The target is an SDR-family NAD(P)-dependent oxidoreductase from Eubacteriales, and the chain shown may be only one domain of it. Enzymes of this family use the cofactor NAD(P).

Target sequence: MFPPVHLNEKKLRSKLQEKTILITGASFGIGEKLTYLLADMKIHLILVARTEEKLLTMKREIEKKVAKVSVFQADLRNSEEIKELLKR

Starting antibody, heavy and light variable domains: VH: QVQLVQSGAEVKKPGSSVKVSCKASGGTFRNSAISWVRQAPGQGLEWMGGIVVILGLKNYAQKFQGRVTITADESTSTAYMELSSLRSEDTAVYYCARREVEVLGFIIILHPDSEIWGQGTTVTVSS VL: QSALTQPASVSASPGQSITISCTGTSSDIGYNFPLSWYQQHPGKAPKLLIFDVSKRPSGVSHRFSGSKSGNTASLTISGLQAEDEADYYCSSDQHDFEYVFGTGTKVTVL

Modelled complex:
């Protein structure tokens, strides 16, 4: 459940405004889509994924708008427990 | 109410290593972003590195890259910072600090207002 | 990499107001970047006073206020009291796990 199915966009934006957040799996799927949805907000997005080049491309695109982006290349493959906890 | 208790003072010789512990009580340890900050005598604060426990995600200041290792043990609710190849310039008080993180699936929200500090660990490097 | 610049010391009498500056660049303070202020008494760990430029954690006196203009952040202490005598640091959070601290300011209460 990422994010909770009942959280609408307006509530999500209100919760995340002016926050620092990490987005895991930011280079694909729902993580990528959410990242672009938040790009027009006053927010600090830390994009975490294994492939740095895609994240840098996203950073360049998003920082033309409002959000500040930091890219963090990380290998999360040794963590099935982390993936399960993140689904919560 | 979270508290951080650090290990006791250490005296080390140049070229050796030190490992400082930071035990958290209260709260949920895996929902922690833990930073390590040091302060040499009469000097300012210097950030060394940190870890987001739930992710095992680590970041080190460039100055310390290659000499510092930060780890966390969820079973004991303890974070560790190890600094190798010690020099006299590494004489300092070493602090851990914790911010709570809020997990919403693949989104992790940091709460800077939750920040608390350990009491500090004095490390003296001398011949 | 680059430290945030603060005055080395500031002093004033009880009851007066002081302002501590913290100067960086457009890429740290001038950009929409989180900024915090810390108080440190001798022999003690730092304590968070201000986060996100101007917000106070629970339990921090309203005598402490923060602001930012251009590449300079400011901490103001109004109604200066003896217990405010301490070192003060700003910090800019470039990544959530990476802080850049200011050079520090010693506040003396005359």
């Amino acid at each position: 459940m990422f994010p909770p199915v009942h959280l609408n966009e307006k509530k999500l934006r209100s919760k995340l405004q002016e926050k620092t957040i990490l987005i895991t799996g930011a280079s694909f799927g729902i993580g990528e889509k959410l990242t672009y949805l938040l790009a027009d907000m006053k927010i600090h997005l830390i994009l975490v994924a294994r492939t740095e080049e895609k994240l840098l491309t996203m950073k360049r695109e998003i920082e033309k708008k409002v959000a500040k982006v930091s890219v963090f290349q990380a290998d999360l493959r040794n963590s099935e427990e982390i993936k399960e906890l993140l689904k919560r | 109410q979270v508290q951080l208790v650090q290990s006791g003072a250490e005296v080390k010789k140049p070229g050796s290593s030190v490992k400082v512990s930071c035990k958290a009580s209260g709260g949920t340890f895996r929902n922690s972003a833990i930073s390590w900050v040091r302060q040499a005598p009469g000097q300012g604060l210097e950030w060394m590195g940190g870890i987001v426990v739930i992710l095992g995600l680590k970041n080190y200041a460039q100055k310390f890259q290659g000499r510092v290792t930060i780890t966390a043990d969820e079973s004991t609710s303890t974070a560790y910072m190890e600094l190798s190849s010690l020099r006299s310039e590494d004489t300092a008080v070493y602090y851990c600090a914790r911010r709570e993180v809020e997990v919403l699936g693949f989104i992790i929200i940091l709460h800077p207002d939750s920040e608390i500090w350990g009491q500090g660990t004095t490390v003296t490097v001398s011949s | 990499q680059s430290a945030l610049t603060q005055p080395a010391s500031v002093s004033a009498s009880p009851g007066q107001s002081i302002t501590i500056s913290c100067t960086g660049t457009s890429s740290d303070i001038g950009y929409n970047f989180p900024l915090s202020w810390y108080q440190q008494h001798p022999g003690k760990a730092p304590k968070l006073l201000i986060f996100d430029v101007s917000k106070r954690p629970s339990g921090v006196s309203h005598r402490f206020s923060g602001s930012k203009s251009g590449n300079t952040a400011s901490l103001t202490i109004s109604g200066l009291q003896a217990e405010d005598e301490a070192d003060y640091y700003c910090s800019s959070d470039q990544h959530d796990f990476e802080y850049v601290f200011g050079t520090g300011t010693k506040v003396t209460v005359l």

The site centers on a strand from Lys19 to Thr24, rich in greasy side chains. Helix residues such as Leu16, Ile30, Leu34 and Leu86 add more grease, and a second strand region offers Lys68, Ser70 and Phe72. Lysines at 15, 19, 42 and 68 bring positive charge.

All the structures are modelled, so read every effect on binding as a prediction, not a measurement. Each step tries its swaps on the template, meaning the best design so far, and they are carried forward only if the whole step is predicted to bind better. Numbers run sequentially along each chain. Antibody residues are marked heavy or light.

Step 1: light Q94G and H95P

Q: Both positions sit in CDR-L3. Light Gln94 just grazes target Ser70, and light His95 rests against the same residue. Quick sanity check on Q94G with H95P: predicted gain, loss, or wash?

A: A predicted wash, so the template stays. Light Pro95 makes a backbone hydrogen bond to Ser70, and light Gly94 grazes His44 and Ser70. Elsewhere, heavy Leu55 loses Leu86. The new backbone bond may make up for the lost His side chain.

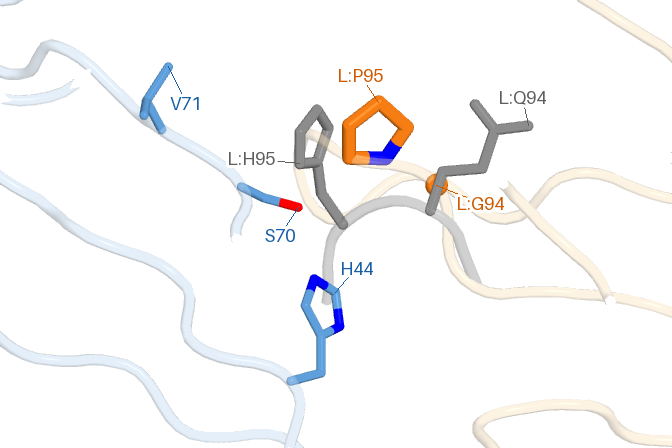
Close-up of light Q94G and H95P near target His44, Ser70 and Val71, with old side chains gray, new ones orange and target residues blue. Only one of the repeated predictions is pictured each time, with dashes for its possible hydrogen bonds; the text counts only contacts that most of the models share.

Step 2: heavy F106M, heavy L110W and light Y31T

Q: In CDR-H3, heavy Phe106 packs against target Phe2, Ile23, Ile30, Gly31 and Leu34, and its backbone hydrogen-bonds with Thr24. Heavy Leu110, in the same loop, packs on Thr20 and bonds with it backbone to backbone. Light Tyr31, in CDR-L1, only brushes Glu63 and Lys68. If we make all three swaps, do we lose affinity?

A: No, affinity is predicted to hold, and the template stays. Heavy Met106 keeps the backbone bonds but packs only on Ile30 and Gly31. Heavy Trp110 keeps its backbone bond and covers Thr20, Ile21 and Leu22. Light Thr31 brushes Lys68. The broad Trp may offset what the slimmer Met gives up.

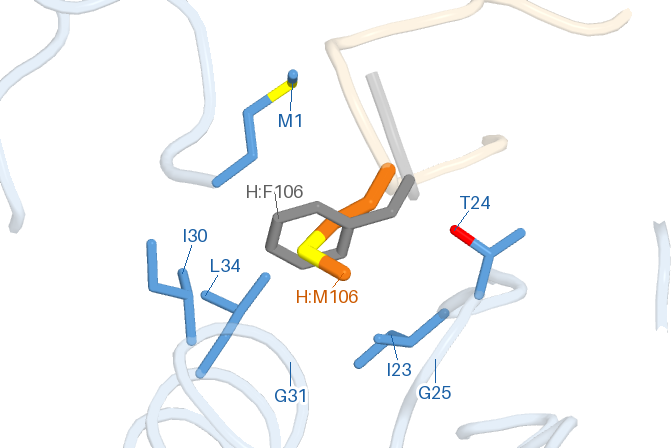
Close-up of heavy F106M near target Ile23, Thr24, Ile30 and Leu34.

Step 3: heavy L55F and light Y31R

Q: Heavy Leu55, in CDR-H2, packs on target Thr24 and Leu86. Light Tyr31 makes only its faint contacts with Glu63 and Lys68. Does this pair of swaps cost us anything in binding to the target?

A: Yes, binding is predicted to be clearly weaker; the template stays. Heavy Phe55 packs on Thr24 and Ile82, while light Arg31 hydrogen-bonds to the backbone of Ala67. The whole pose shifts: heavy Val103 loses Leu86 and heavy Leu57 picks up Leu22. The bulkier Phe may force that shift, though the Arg could contribute.

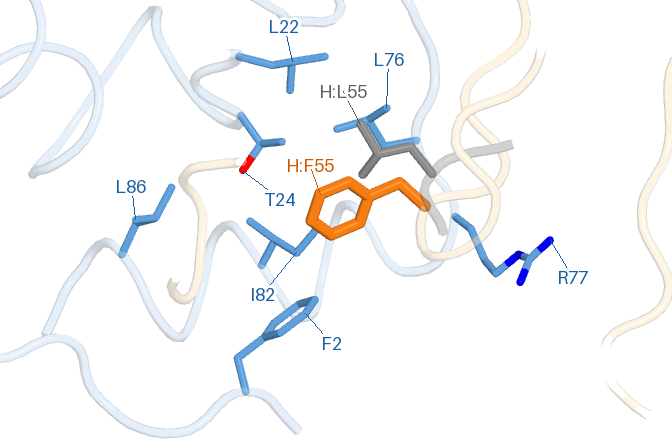
Close-up of heavy L55F near target Leu22, Thr24, Ile82 and Leu86.

Step 4: heavy I109P and light Y31F

Q: Heavy Ile109, in CDR-H3, packs on target Leu16, Lys19 and Ile21. Light Tyr31 still barely meets Glu63 and Lys68. Is this pair a neutral change as far as binding goes?

A: No, it is predicted to be detrimental, by a wide margin, and the template stays. The model finds no placement it trusts, so there are no new contacts to read. Proline's rigid ring probably disturbs the loop, but the step doesn't separate the two swaps.

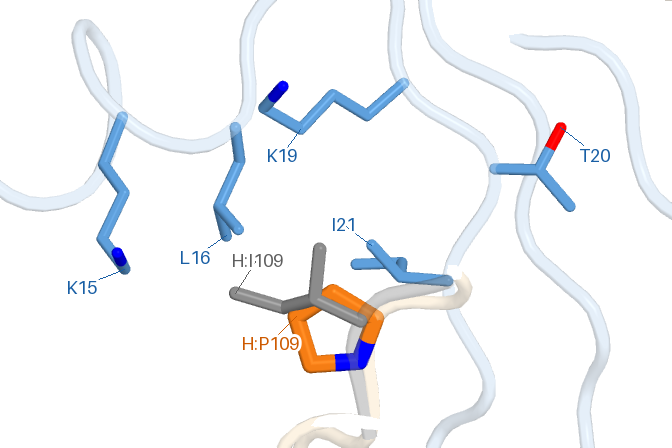
Close-up of heavy I109P near target Lys15, Leu16, Lys19 and Ile21.

Step 5: heavy F106Q and I108L

Q: Heavy Phe106 has the greasy contacts and Thr24 backbone bonds described in step 2. Heavy Ile108, also in CDR-H3, packs on target Leu22 and bonds with it backbone to backbone. Quick sanity check on F106Q with I108L: predicted gain, loss, or wash?

A: Wash, by prediction; the template stays. Heavy Gln106 gives up the greasy packing, keeps the backbone bonds, and adds a side-chain hydrogen bond to the backbone of Thr24. Heavy Leu108 keeps its backbone bond but packs on Leu86. Light Asp93 gains a hydrogen bond to His44, while heavy Leu55 loses Leu86. The polar Gln's extra bond may pay for the missing aromatic contacts.

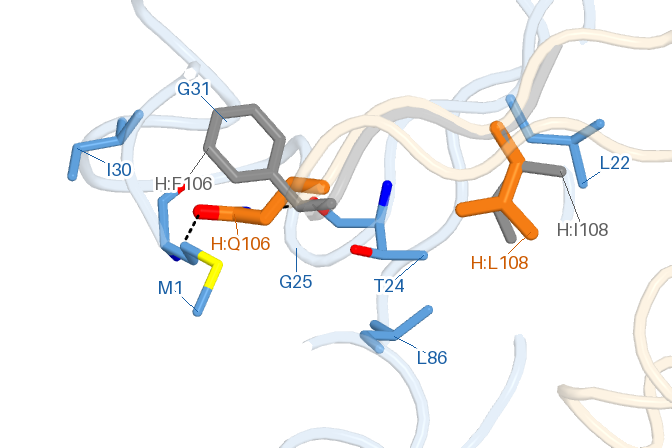
Close-up of heavy F106Q and I108L near target Leu22, Thr24, Ile30 and Leu86.

Step 6: heavy F106Y and I107T

Q: Heavy Phe106 is the same greasy anchor as before. Its CDR-H3 neighbor, heavy Ile107, packs on target Ile21 and Leu34. If we make F106Y and I107T, do we lose affinity?

A: Yes, affinity is predicted to fall a long way, and the template stays. Heavy Tyr106 keeps its backbone bonds with Thr24 but packs only on Ile30. Heavy Thr107 still reaches Ile21 and Leu34. A small, partly polar Thr probably suits those greasy partners less well than Ile, though the Tyr may share the blame.

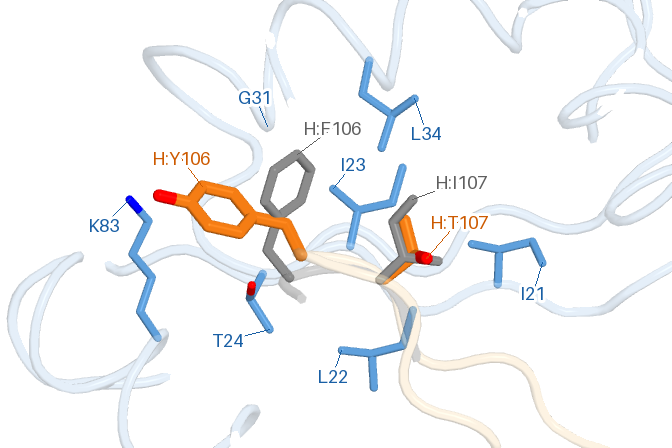
Close-up of heavy F106Y and I107T near target Ile21, Thr24, Gly31 and Leu34.

Step 7: heavy L104Q and I107W

Q: Heavy Leu104, in CDR-H3, packs on target Lys15, and heavy Ile107 packs on Ile21 and Leu34. Does swapping both cost us anything in binding to the target?

A: Yes, a large loss of binding is predicted; the template stays. No reliable pose emerges, so the new contacts are unknown. Trp is much larger than Ile and may not fit between the antibody and the target, but L104Q cannot be ruled out as the cause.

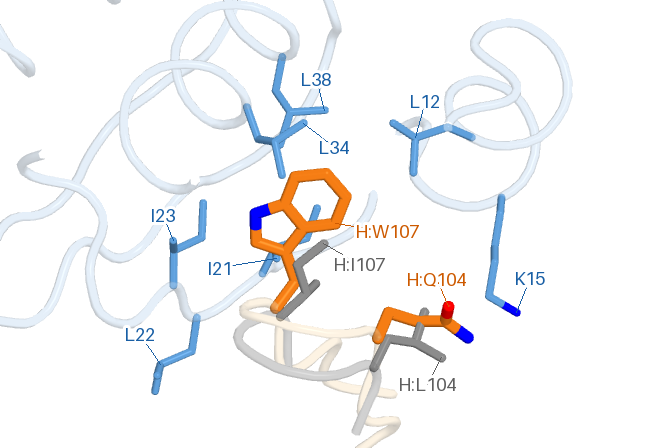
Close-up of heavy L104Q and I107W near target Lys15, Ile21, Leu34 and Leu38.

Step 8: heavy V52P and L55G

Q: Both positions are in CDR-H2. Heavy Val52 has no lasting contact with the target, while heavy Leu55 packs on target Thr24 and Leu86. Is this pair a neutral change as far as binding goes?

A: Yes, it is predicted to be neutral, so the template stays. Heavy Pro52 also makes no lasting contact, and heavy Gly55 only skims Asn78, Glu81 and Ile82. Heavy Val103 moves from Leu86 to Leu85, and light Phe97 loses Phe72. The Leu55 side chain may therefore add little in the model.

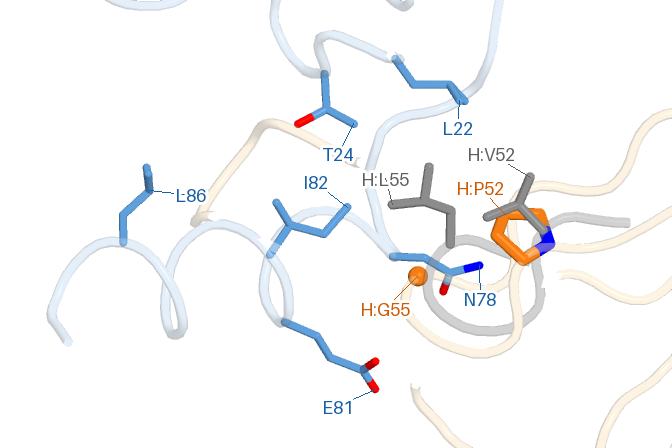
Close-up of heavy V52P and L55G near target Thr24, Asn78, Ile82 and Leu86.

Step 9: heavy R30K, light Y31M and light D93Q

Q: Heavy Arg30, in CDR-H1, sits close to like-charged target Arg88. Light Tyr31 skims Glu63 and Lys68, and light Asp93, in CDR-L3, skims His44. Quick sanity check on the three together: predicted gain, loss, or wash?

A: A wash is predicted, and the template stays. Heavy Lys30 now skims Leu85, and light Met31 touches the same two residues as Tyr did. Light Gln93 packs on His44 and hydrogen-bonds with Ser70. The contacts don't show why that extra bond brings no overall gain.

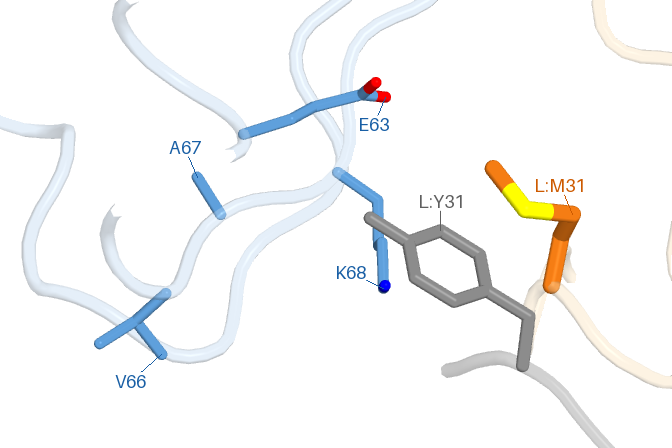
Close-up of light Y31M near target Glu63, Val66, Ala67 and Lys68.

Step 10: heavy K58M and L110I

Q: Heavy Lys58, in CDR-H2, lightly touches target Phe72. Heavy Leu110 packs on Thr20 and shares a backbone hydrogen bond with it. If we make K58M and L110I, do we lose affinity?

A: Yes, affinity is predicted to drop plainly; the template stays. Heavy Met58 touches Phe72 as lightly as Lys did. Heavy Ile110 packs on Leu22 instead and no longer has the Thr20 backbone bond. Contacts also disappear between heavy Leu55 and Leu86, heavy Ile109 and Lys19, and light Phe33 and Lys68. Losing the backbone bond is a likely part of the cost.

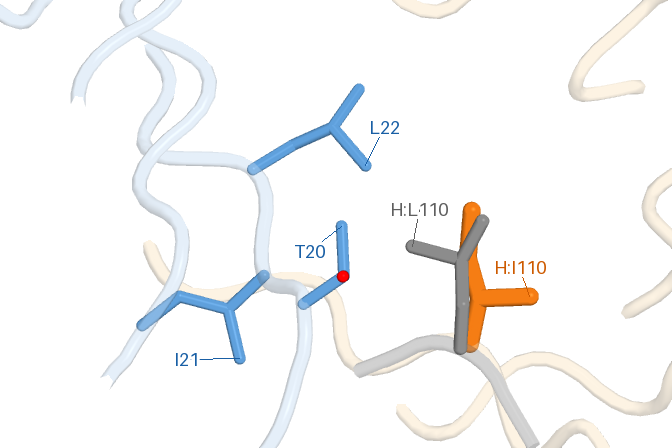
Close-up of heavy L110I near target Thr20, Ile21 and Leu22.

Step 11: heavy L57Y and G105Y

Q: Heavy Leu57, in CDR-H2, packs on target Val48 and Phe72. Heavy Gly105, in CDR-H3, lightly touches Met1, Phe2 and Leu86. Does putting Tyr at both places cost us anything in binding to the target?

A: Yes, binding is predicted to be far weaker, and the template stays. The model gives no dependable pose, hence no new contacts. Two large side chains replacing smaller ones may crowd the interface, but which one matters more is open.

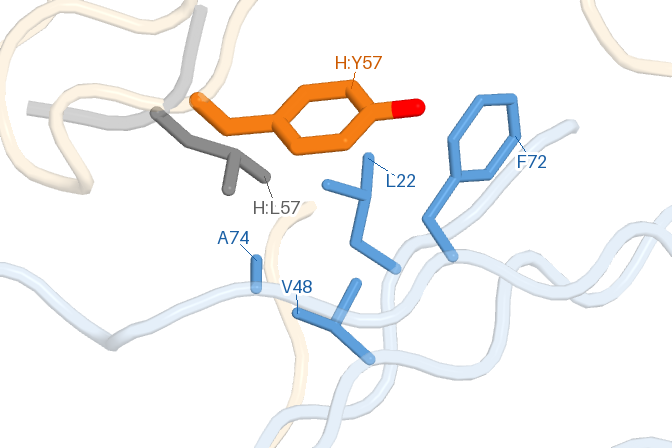
Close-up of heavy L57Y near target Leu22, Val48, Phe72 and Ala74.

Step 12: heavy L55F and L110P

Q: Heavy Leu55 packs on target Thr24 and Leu86. Heavy Leu110 packs on Thr20 and holds its backbone. Is this pair a neutral change as far as binding goes?

A: No, it is predicted to be strongly detrimental; the template stays. Heavy Phe55 packs on Thr24 and Ile82. Heavy Pro110 only brushes Thr20, Ile21 and Leu22, without the backbone bond. The pose shifts, heavy Val103 loses Leu86, heavy Ile109 loses Lys19, and light Lys55 ends up near like-charged Lys19. Heavy Ile108 does gain Thr24. Proline's poor fit for backbone pairing probably contributes.

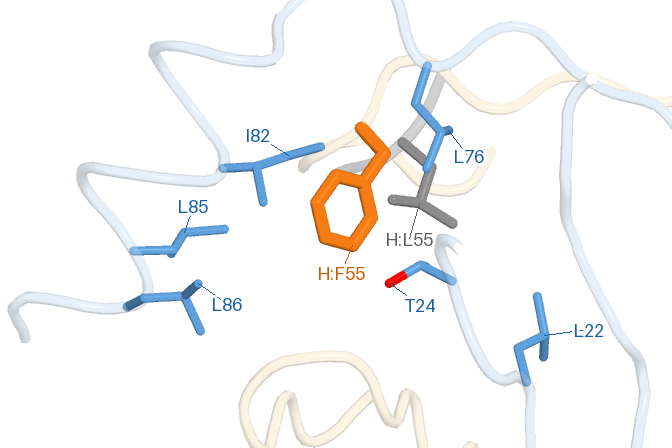
Close-up of heavy L55F near target Thr24, Ile82, Leu85 and Leu86.

Step 13: heavy N59D and light Y31Q

Q: Heavy Asn59, in CDR-H2, packs on target Phe72, and light Tyr31 makes its usual faint contacts with Glu63 and Lys68. Quick sanity check on N59D with Y31Q: predicted gain, loss, or wash?

A: A plain loss, by prediction, so the template stays. Heavy Asp59 still packs on Phe72, and light Gln31 now packs on Lys68. Heavy Leu55 loses Leu86. Setting a negative charge against greasy Phe72 may be the cost, though the swaps aren't tested apart.

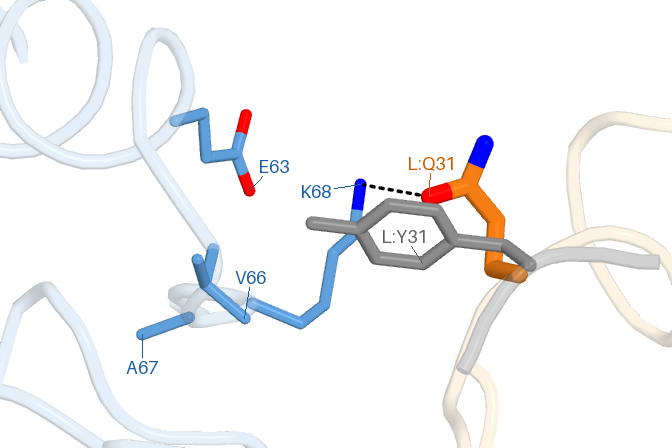
Close-up of light Y31Q near target Glu63, Val66, Ala67 and Lys68.

Step 14: heavy F106Q, light Y31F and light Q94G

Q: Heavy Phe106 packs on target Phe2, Ile23, Ile30, Gly31 and Leu34 and bonds to Thr24 through its backbone. Light Tyr31 and light Gln94 have only faint contacts, the first with Glu63 and Lys68, the second with Ser70. If we make all three swaps, do we lose affinity?

A: No, we are predicted to gain it, plainly, and this design becomes the template. Heavy Gln106 keeps the backbone bonds and adds its side-chain bond to the Thr24 backbone. Light Phe31 has no lasting contact, and light Gly94 grazes His44 and Ser70. The Gln bond may help, but the contacts don't fully explain the gain, which belongs to the trio.

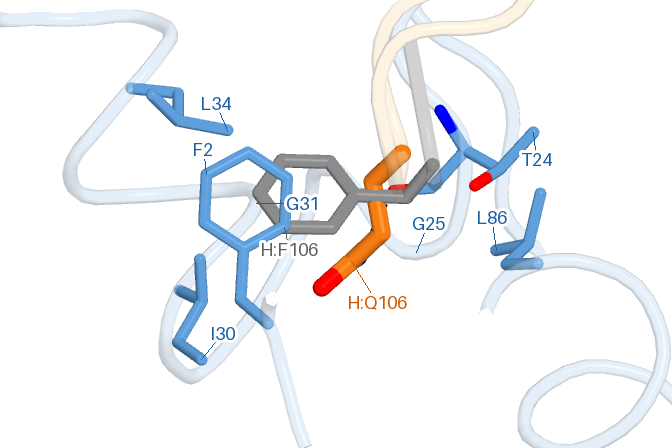
Close-up of heavy F106Q near target Phe2, Thr24, Ile30 and Leu34.

Step 15: heavy L57N and light F33G

Q: Heavy Leu57 packs on target Val48 and Phe72. In the current template, light Phe33, in CDR-L1, packs on Ile43, His44 and Lys68. Does this pair cost us anything in binding to the target?

A: Yes, a large loss is predicted; the template stays. Heavy Asn57 keeps Phe72 but drops Val48, and light Gly33 barely meets Lys68. Both swaps remove greasy surface, which likely explains at least part of the fall.

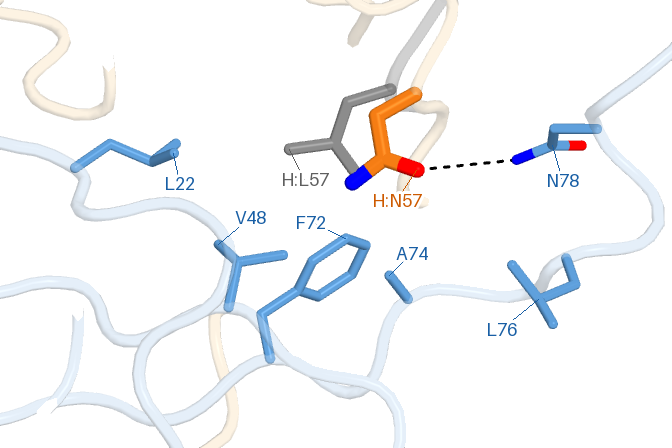
Close-up of heavy L57N near target Leu22, Val48, Phe72 and Ala74.

Step 16: heavy L104P and L110I

Q: Heavy Leu104 packs on target Lys15. Heavy Leu110 now packs on both Thr20 and Leu22 and keeps its backbone bond with Thr20. Is this pair a neutral change as far as binding goes?

A: No, it is predicted to be highly detrimental, and the template stays. The model cannot settle on a pose, so no contacts can be compared. A stiff Pro in CDR-H3 may upset the loop's shape, with L110I possibly adding to the harm.

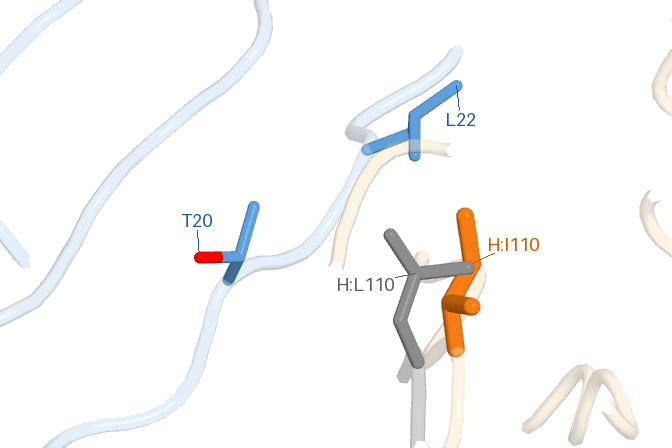
Close-up of heavy L110I near target Thr20 and Leu22.

Step 17: heavy P112S and light D96N

Q: Heavy Pro112, in CDR-H3, has no lasting contact with the target. Light Asp96, in CDR-L3, packs on target Phe72. Quick sanity check on P112S with D96N: predicted gain, loss, or wash?

A: A plain gain, by prediction, and the pair joins the template. Heavy Ser112 still has no lasting contact. Light Asn96 only grazes Ser70 and Val71, and heavy Leu55 adds Ile82. These contacts don't account for the gain, and the two swaps remain untested apart.

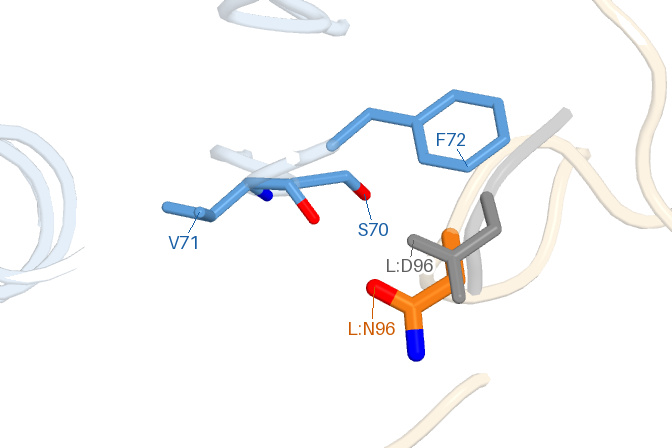
Close-up of light D96N near target Ser70, Val71 and Phe72.

Step 18: light H95D and Y99L

Q: In the current template, light His95 just skims target Lys68 and Ser70. Light Tyr99, also in CDR-L3, has no lasting contact. If we make H95D and Y99L, do we lose affinity?

A: No, a plain gain in affinity is predicted, and the template is updated. Light Asp95 forms a salt bridge with Lys68, and light Leu99 still has no lasting contact. Light Ser27 gains a backbone hydrogen bond to Lys68, heavy Leu57 packs on Val48, and light Lys55 is no longer close to Lys19. Opposite charges meeting at Lys68 are the likeliest reason, though Y99L came along too.

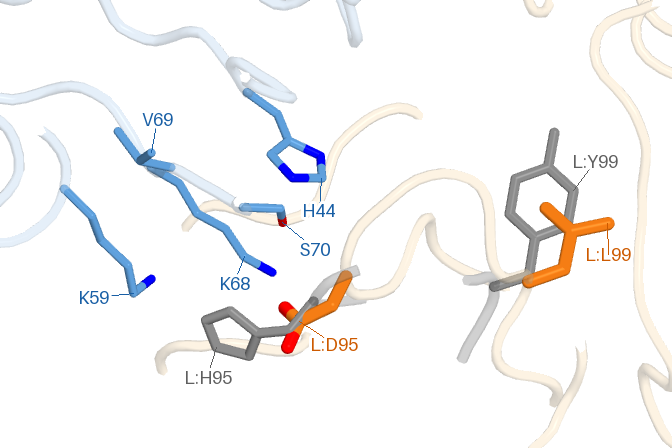
Close-up of light H95D and Y99L near target His44, Lys68 and Ser70.

The overall best

The template after step 18 is the best design, predicted to bind far better than the start. It carries heavy F106Q and P112S, and light Y31F, Q94G, H95D, D96N and Y99L.

Final antibody, heavy and light variable domains: VH: QVQLVQSGAEVKKPGSSVKVSCKASGGTFRNSAISWVRQAPGQGLEWMGGIVVILGLKNYAQKFQGRVTITADESTSTAYMELSSLRSEDTAVYYCARREVEVLGQIIILHSDSEIWGQGTTVTVSS VL: QSALTQPASVSASPGQSITISCTGTSSDIGFNFPLSWYQQHPGKAPKLLIFDVSKRPSGVSHRFSGSKSGNTASLTISGLQAEDEADYYCSSDGDNFELVFGTGTKVTVL

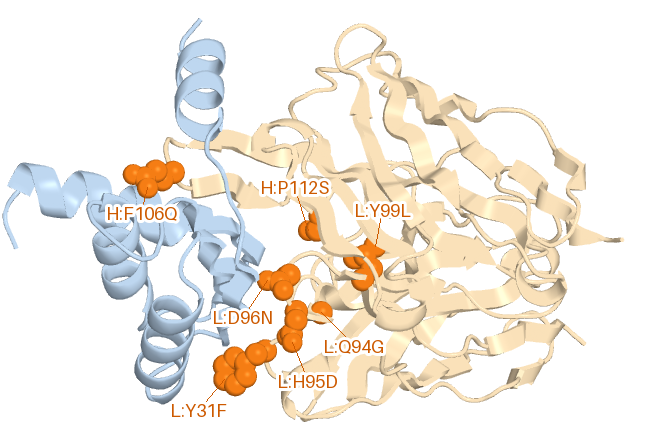
The whole final complex, with the target pale blue, the antibody pale orange, and side chains that differ from the start shown as orange spheres.

What this target wants from a binder

The predictions favor a CDR-H3 that holds the target strand by its backbone, with heavy 106, 108 and 110 bonding to Thr24, Leu22 and Thr20. At heavy 106, Gln suits the job and Met is tolerated in company; Tyr appears only in a heavy loss. At heavy 110, keep Leu; Trp is tolerated, while Ile and Pro appear only in losing steps.

Between those positions, keep medium-sized greasy side chains. Heavy Ile107 and Ile109 face Ile21 and its neighbors, and Thr or Trp at 107, or Pro at 109, comes only with large losses. Keep heavy Leu104 beside Lys15 as well. In CDR-H2, heavy Leu57 suits Val48 and Phe72, heavy Asn59 looks safer than Asp, and heavy 55 accepts Gly but seems to dislike Phe.

On the light chain, the predictions favor an acid at 95 to meet Lys68, Asn at 96, and an aromatic at 33. Light 31 is more forgiving. Avoid proline within the central CDR-H3 stretch, and avoid oversized side chains where the fit is already close. Most swaps were tried in company, so treat each single-position lesson as a lead to test alone.